# Shaping a minibinder against a halobacterial dehydrogenase

The target is a protein from Halobacteria containing a D-isomer specific 2-hydroxyacid dehydrogenase NAD-binding domain. The binding site spans several helices and neighbouring loops, mixing hydrophobic and charged side chains.

Target sequence: MRRSGSWERFTGGELAGKTLGIVGLGEIGRRTATFADVIGMDVLGTKRDTDVEIPGVDRIHPPDELESVLVESDYLLVACPLTEETRGLIGRIELGVLPDQAVLLNVARGEVVEQDALVSALQWGVIRGAALDVFAQEPLPTDSPLWDLSNVLLTPHNAGASPQLPDRTAEIFADNYELYAAGDLDALRNRVL

Starting binder, 63 residues: SEMKKRLIDRAIERLKKAPTPRSYKKLGFMVNDLLTPEERKEFFDENGDLIPEKAEKLMEKFQ

The binder's first helix lay along the target's Leu66, Glu67, Ile93 and Val97, while its second faced Arg92, Asp100 and the stretch around Trp124. Throughout, residues numbered 64 or higher belong to the target, and lower numbers to the binder.

Every verdict on binding, like every structure, came from prediction rather than measurement. Each step made substitutions in the incumbent, the best design up to that point.

## The first helix beside Ile93

Step 1 altered the binder with K4H and L7M, and its predicted grip tightened. His4 still rested against the target's Ile93, but replaced lysine's salt bridge to Glu94 with a hydrogen bond. Met7 kept leucine's contacts with Glu67, Ile93 and Val97, though not Glu94. Flexible methionine may have fitted this surface better, but neither substitution was tested alone. Both were carried forward.

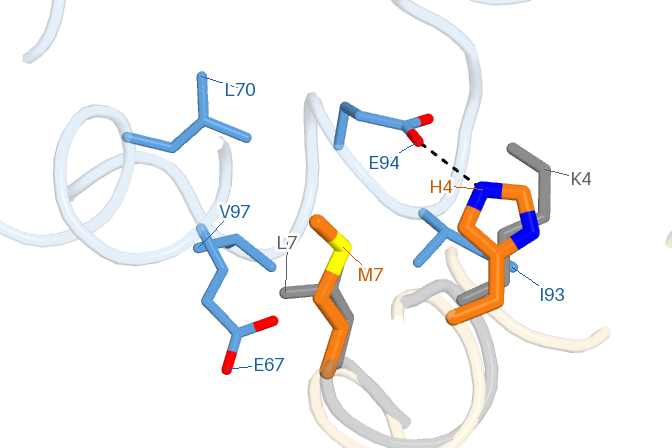
K4H and L7M beside target Glu67, Ile93, Glu94 and Val97, with old side chains gray, new ones orange and target residues blue. These views use one predicted model apiece and draw its polar contacts as dashes; some don't hold up in repeat predictions, and the text doesn't count them.

## The second helix around Trp124

In step 2, the binder bearing R22Q was predicted to engage the target more tightly than the incumbent. Glutamine gave up arginine's salt bridge to the target's Asp100, yet stayed against that residue and kept the hydrogen bond to the Gly125 backbone. The contacts did not explain the gain, although a positive charge appeared unnecessary here. Gln22 was kept.

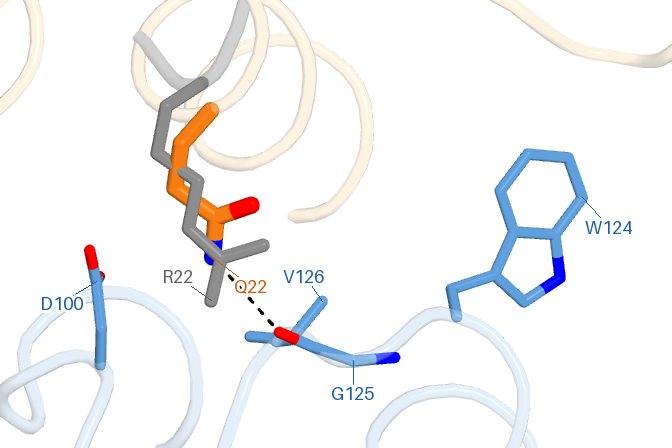
R22Q with target Asp100, Trp124, Gly125 and Val126.

Step 3, K25G, gave a weaker predicted binder. Lys25 had leaned on the target's Trp124 and hydrogen-bonded to its backbone, whereas glycine made no lasting contact. The binder's Gln22 also lost its bond to Gly125. Glycine may have loosened the helix as well, and it was not kept.

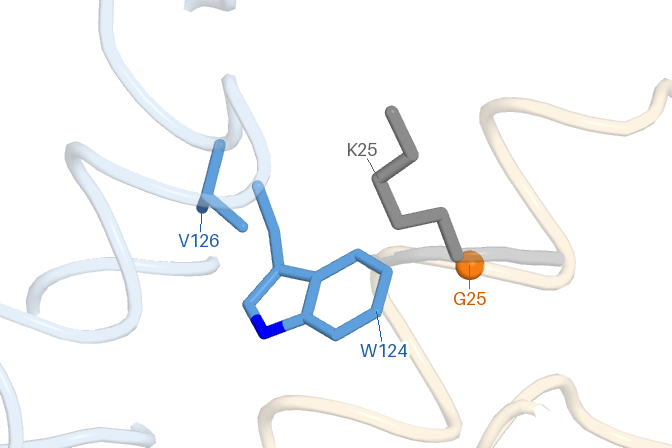
K25G with target Trp124 and Val126.

In step 4, F29Q seemed to hurt predicted binding badly. Phe29 had nestled among the target's Arg92, Leu95, Ser120, Ala121 and Val126, and with glutamine the binder could not be placed reliably. A polar amide was probably a poor replacement for a broad hydrophobic ring. The incumbent stayed.

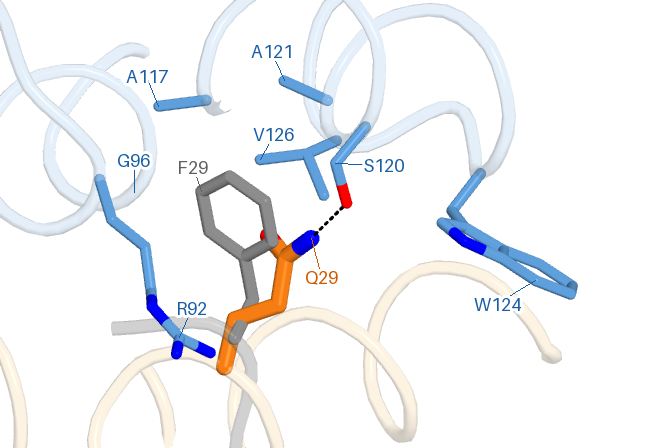
F29Q with target Arg92, Ser120, Ala121 and Val126.

## Around Val71, Asp100 and Ala121

Step 5 introduced R10Y, which tightened the modelled grip. Arg10 had by then touched only the target's Val71, while tyrosine reached Val97 too. The binder's Met7 gained contacts with Leu66 and Leu70, and Arg14 gained a hydrogen bond to the Val97 backbone. An uncharged side chain plausibly suited the valines better, and Tyr10 joined the incumbent.

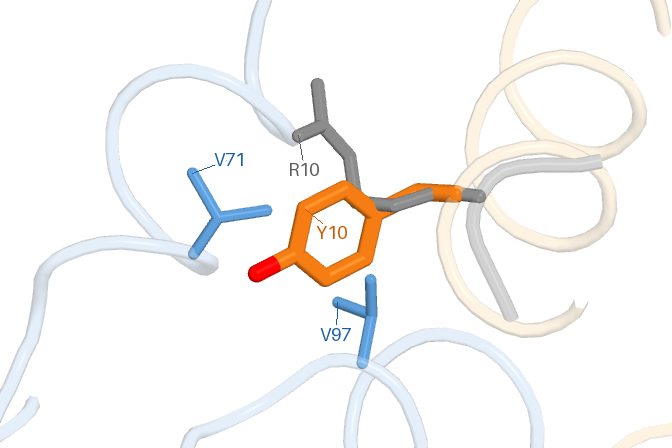
R10Y with target Val71 and Val97.

With R14P and Q22L in step 6, the binder was expected to engage far less tightly. Proline lost Arg14's hydrogen bonds to the target backbone at Gly96 and Val97, and may have distorted the helix. Leu22 still touched Asp100 but could not reproduce glutamine's bonds to Asp100 and Gly125. Either substitution could have been responsible, and both were dropped.

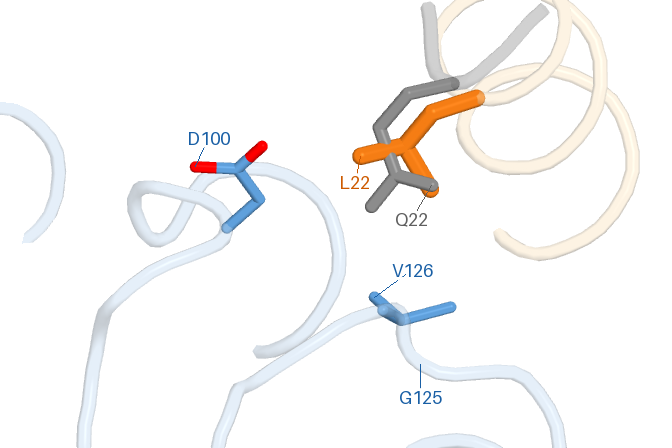
Q22L with target Asp100, Gly125 and Val126.

Step 7, F29Y, produced a binder comparable to the incumbent in predicted strength. Tyrosine preserved the ring's contacts, added the target's Gly96 and hydrogen-bonded to the Ala117 backbone. The cost of taking a hydroxyl out of water may have offset that bond. Phe29 remained.

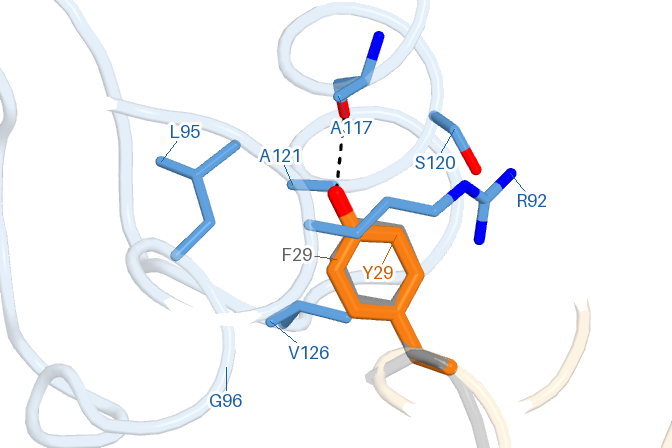
F29Y with target Arg92, Gly96, Ala117 and Ala121.

## Both helices around Gly96 and Val97

In step 8, H4W and R14Y together seemed to hurt greatly in the prediction. Trp4 kept contact with the target's Ile93 but lost the hydrogen bond to Glu94. Tyr14 merely grazed Asp100, where arginine had bonded to the Gly96 and Val97 backbone. Those missing bonds offered a likely explanation, though the blame could not be divided. Neither substitution was kept.

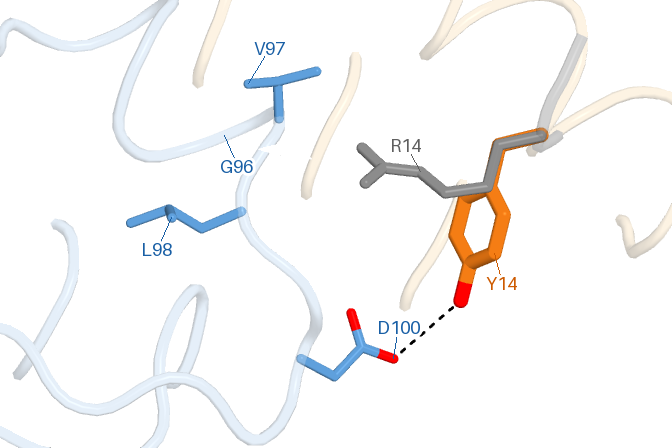
R14Y with target Gly96, Val97, Leu98 and Asp100.

Step 9 combined M30A with D49L, and the computed grip loosened sharply. Met30 had covered the target's Ile93, Gly96 and Val97, while alanine only brushed Arg92, probably leaving a gap. In the binder's loop, Leu49 lost aspartate's contact with Trp124. Either loss could have mattered, and the pair was discarded.

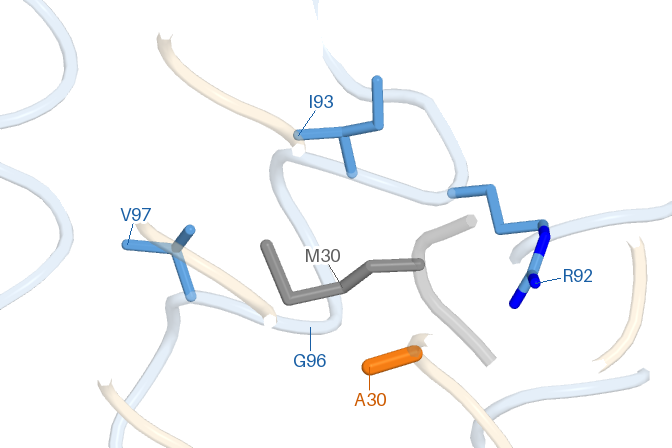
M30A with target Arg92, Ile93, Gly96 and Val97.

The binder bearing Y10M in step 10 was predicted to engage about as tightly as the incumbent. Methionine kept the target's Val71 and traded Val97 for Glu67, while the binder's Met7 slipped off Leu66 and Leu70. Position 10 apparently did not require a ring, but Tyr10 stayed.

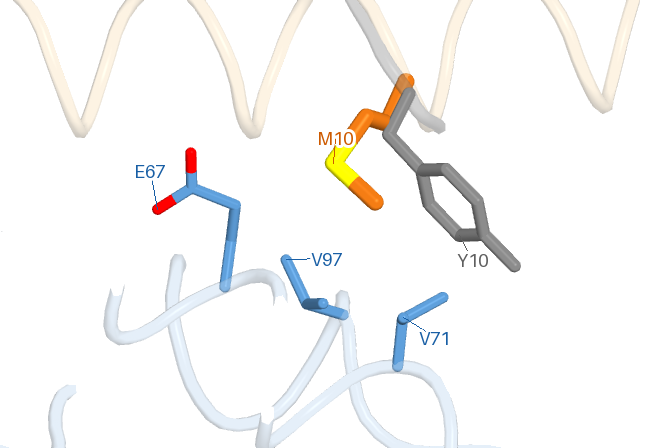
Y10M with target Glu67, Val71 and Val97.

Step 11, H4M, gave a comparable predicted binder. Methionine lay against the target's Ile93 without histidine's hydrogen bond to Glu94, suggesting that this bond was dispensable. That pointed to Arg14's removal or tryptophan's bulk as the trouble in step 8. His4 was retained.

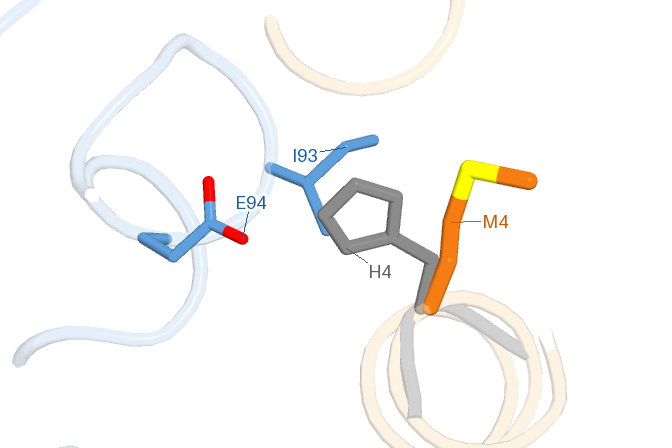
H4M with target Ile93 and Glu94.

## The binder's loop and the Trp124 edge

In step 12, G48F seemed to hurt modelled binding severely. Gly48 had only skimmed the target's Trp124, and phenylalanine found no stable partner. The binder's Ile8, Met30 and Asp33 also lost contacts. Glycine permits backbone angles that other residues resist, so the substitution may have reshaped the loop and shifted the helices. It was dropped.

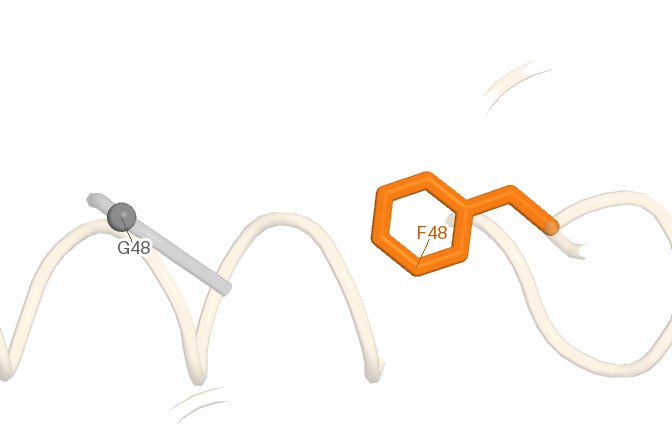
G48F, with the old binder laid onto the new pose and no target residue near enough to draw.

Step 13 altered the binder with F29I, loosening its predicted grip. Isoleucine touched the target's Trp124 but abandoned all of the ring's partners. Hydrophobicity alone appeared insufficient, perhaps because a shorter, branched side chain could not reach where phenylalanine and tyrosine did. Phe29 stayed.

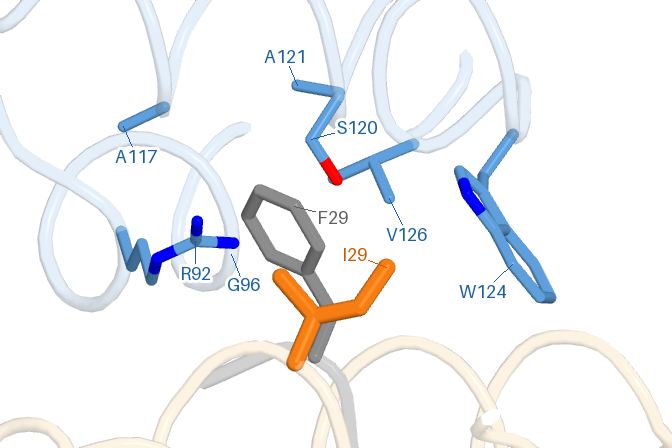
F29I with target Arg92, Ala121, Trp124 and Val126.

## From Ile93 to Asp100

In step 14, the binder bearing I8H was expected to engage less tightly than the incumbent. Histidine still met the target's Ile93, but its polar ring was probably a poorer match than isoleucine. The binder's Asp33 also lost its salt bridge and packing with Arg92. Ile8 was retained.

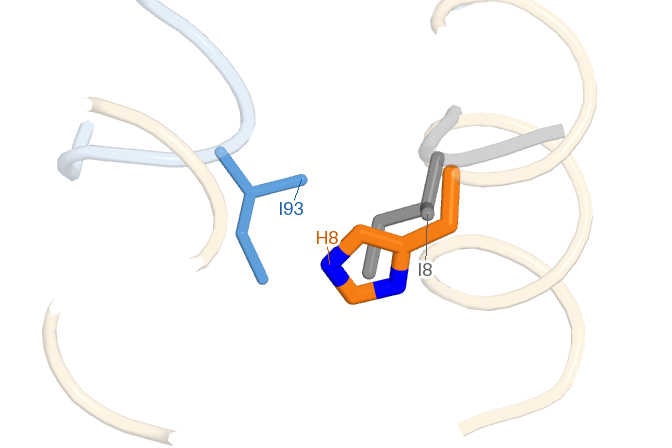
I8H with target Ile93.

Step 15 paired M7K with I8V and gave a far weaker predicted binder. Lys7 formed a salt bridge with the target's Glu94 but lost Leu66 and Leu70, and the shorter Val8 no longer held Ile93. The new charge pair seemingly could not repay the lost hydrophobic packing, although the two effects were not separated. Both substitutions were discarded.

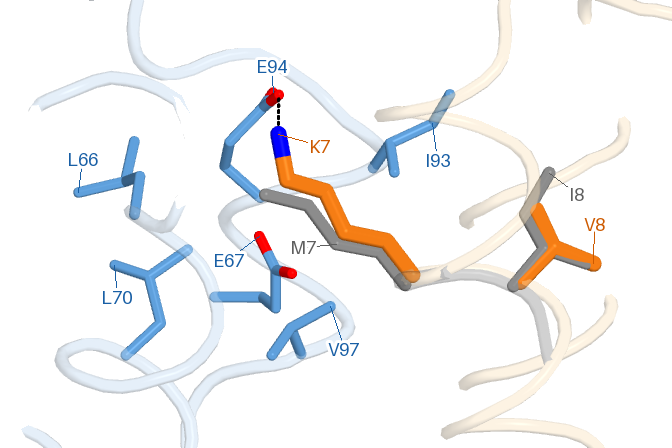
M7K and I8V with target Leu66, Leu70, Ile93 and Glu94.

In step 16, K26L seemed to hurt predicted binding greatly. Lys26 had formed a salt bridge with the target's Asp100 and hydrogen bonds to the backbone of Leu98 and Val126. Leucine's side chain could supply neither, which probably explained why no dependable bound arrangement emerged. Lys26 remained.

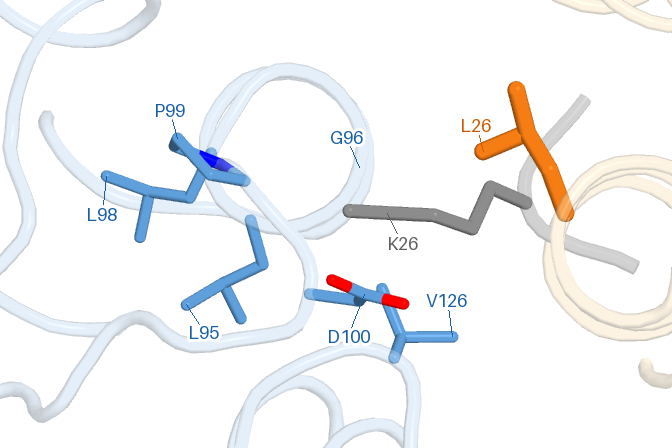
K26L with target Gly96, Leu98, Asp100 and Val126.

## The flanks at Val71 and Arg92

Step 17 introduced Y10H and left the computed grip about as it was. Histidine kept tyrosine's contacts with the target's Val71 and Val97, consistent with this position accepting various largely uncharged side chains. The incumbent stood.

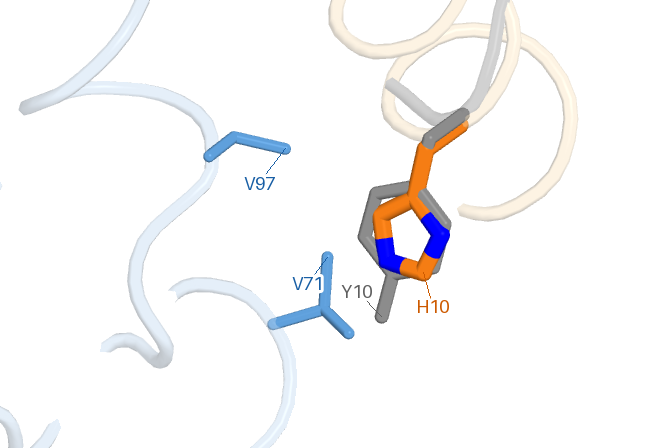
Y10H with target Val71 and Val97.

With D33L in step 18, the binder was predicted to engage about as tightly as the incumbent. Leucine still lay against the target's Arg92, without aspartate's salt bridge. That charge pair may have added little, or leucine's packing may have compensated. Asp33 stayed.

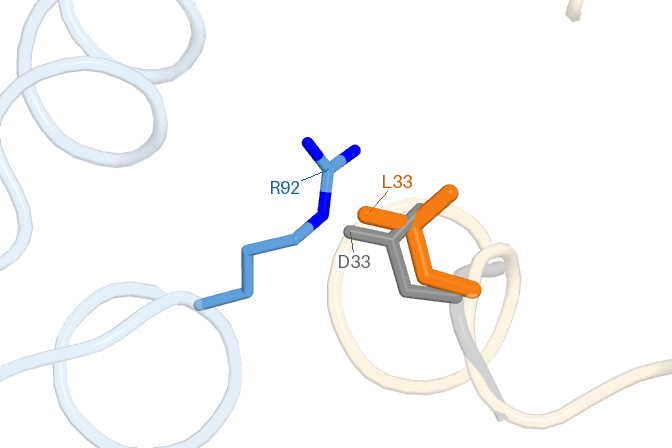
D33L with target Arg92.

## The interface as a whole

The best design was the one from step 5, carrying K4H, L7M, R10Y and R22Q. Its predicted binding was far better than the starting design's, and its interface was modelled with confidence.

Final sequence: SEMHKRMIDYAIERLKKAPTPQSYKKLGFMVNDLLTPEERKEFFDENGDLIPEKAEKLMEKFQ

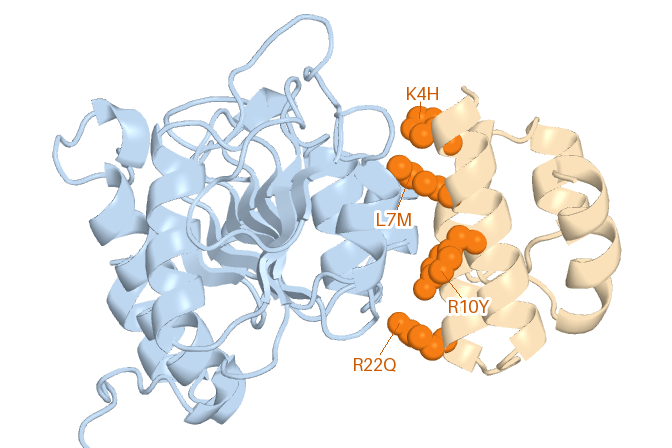
The final complex, with the target pale blue, the binder pale orange and side chains that differ from the start as orange spheres.

The predictions favor a binder that covers the target's Ile93 and Val97 with hydrophobic side chains, here Met7, Ile8 and Met30, although positions 7 and 30 were changed only in pairs. They also favor phenylalanine or tyrosine at 29, and Lys26 to meet Asp100 and the nearby backbone. Around that core, they prefer glutamine over arginine at 22, Lys25 beside Trp124, and tyrosine, methionine or histidine at 10. Arg14 probably helps by bonding to the target backbone, while positions 4 and 33 can trade a polar bond for hydrophobic contact.

The same predictions argue against removing the ring at 29, replacing Lys26 with leucine, adding polarity to the hydrophobic core or trimming it, placing glycine at 25, and putting a bulky residue in place of the loop's Gly48.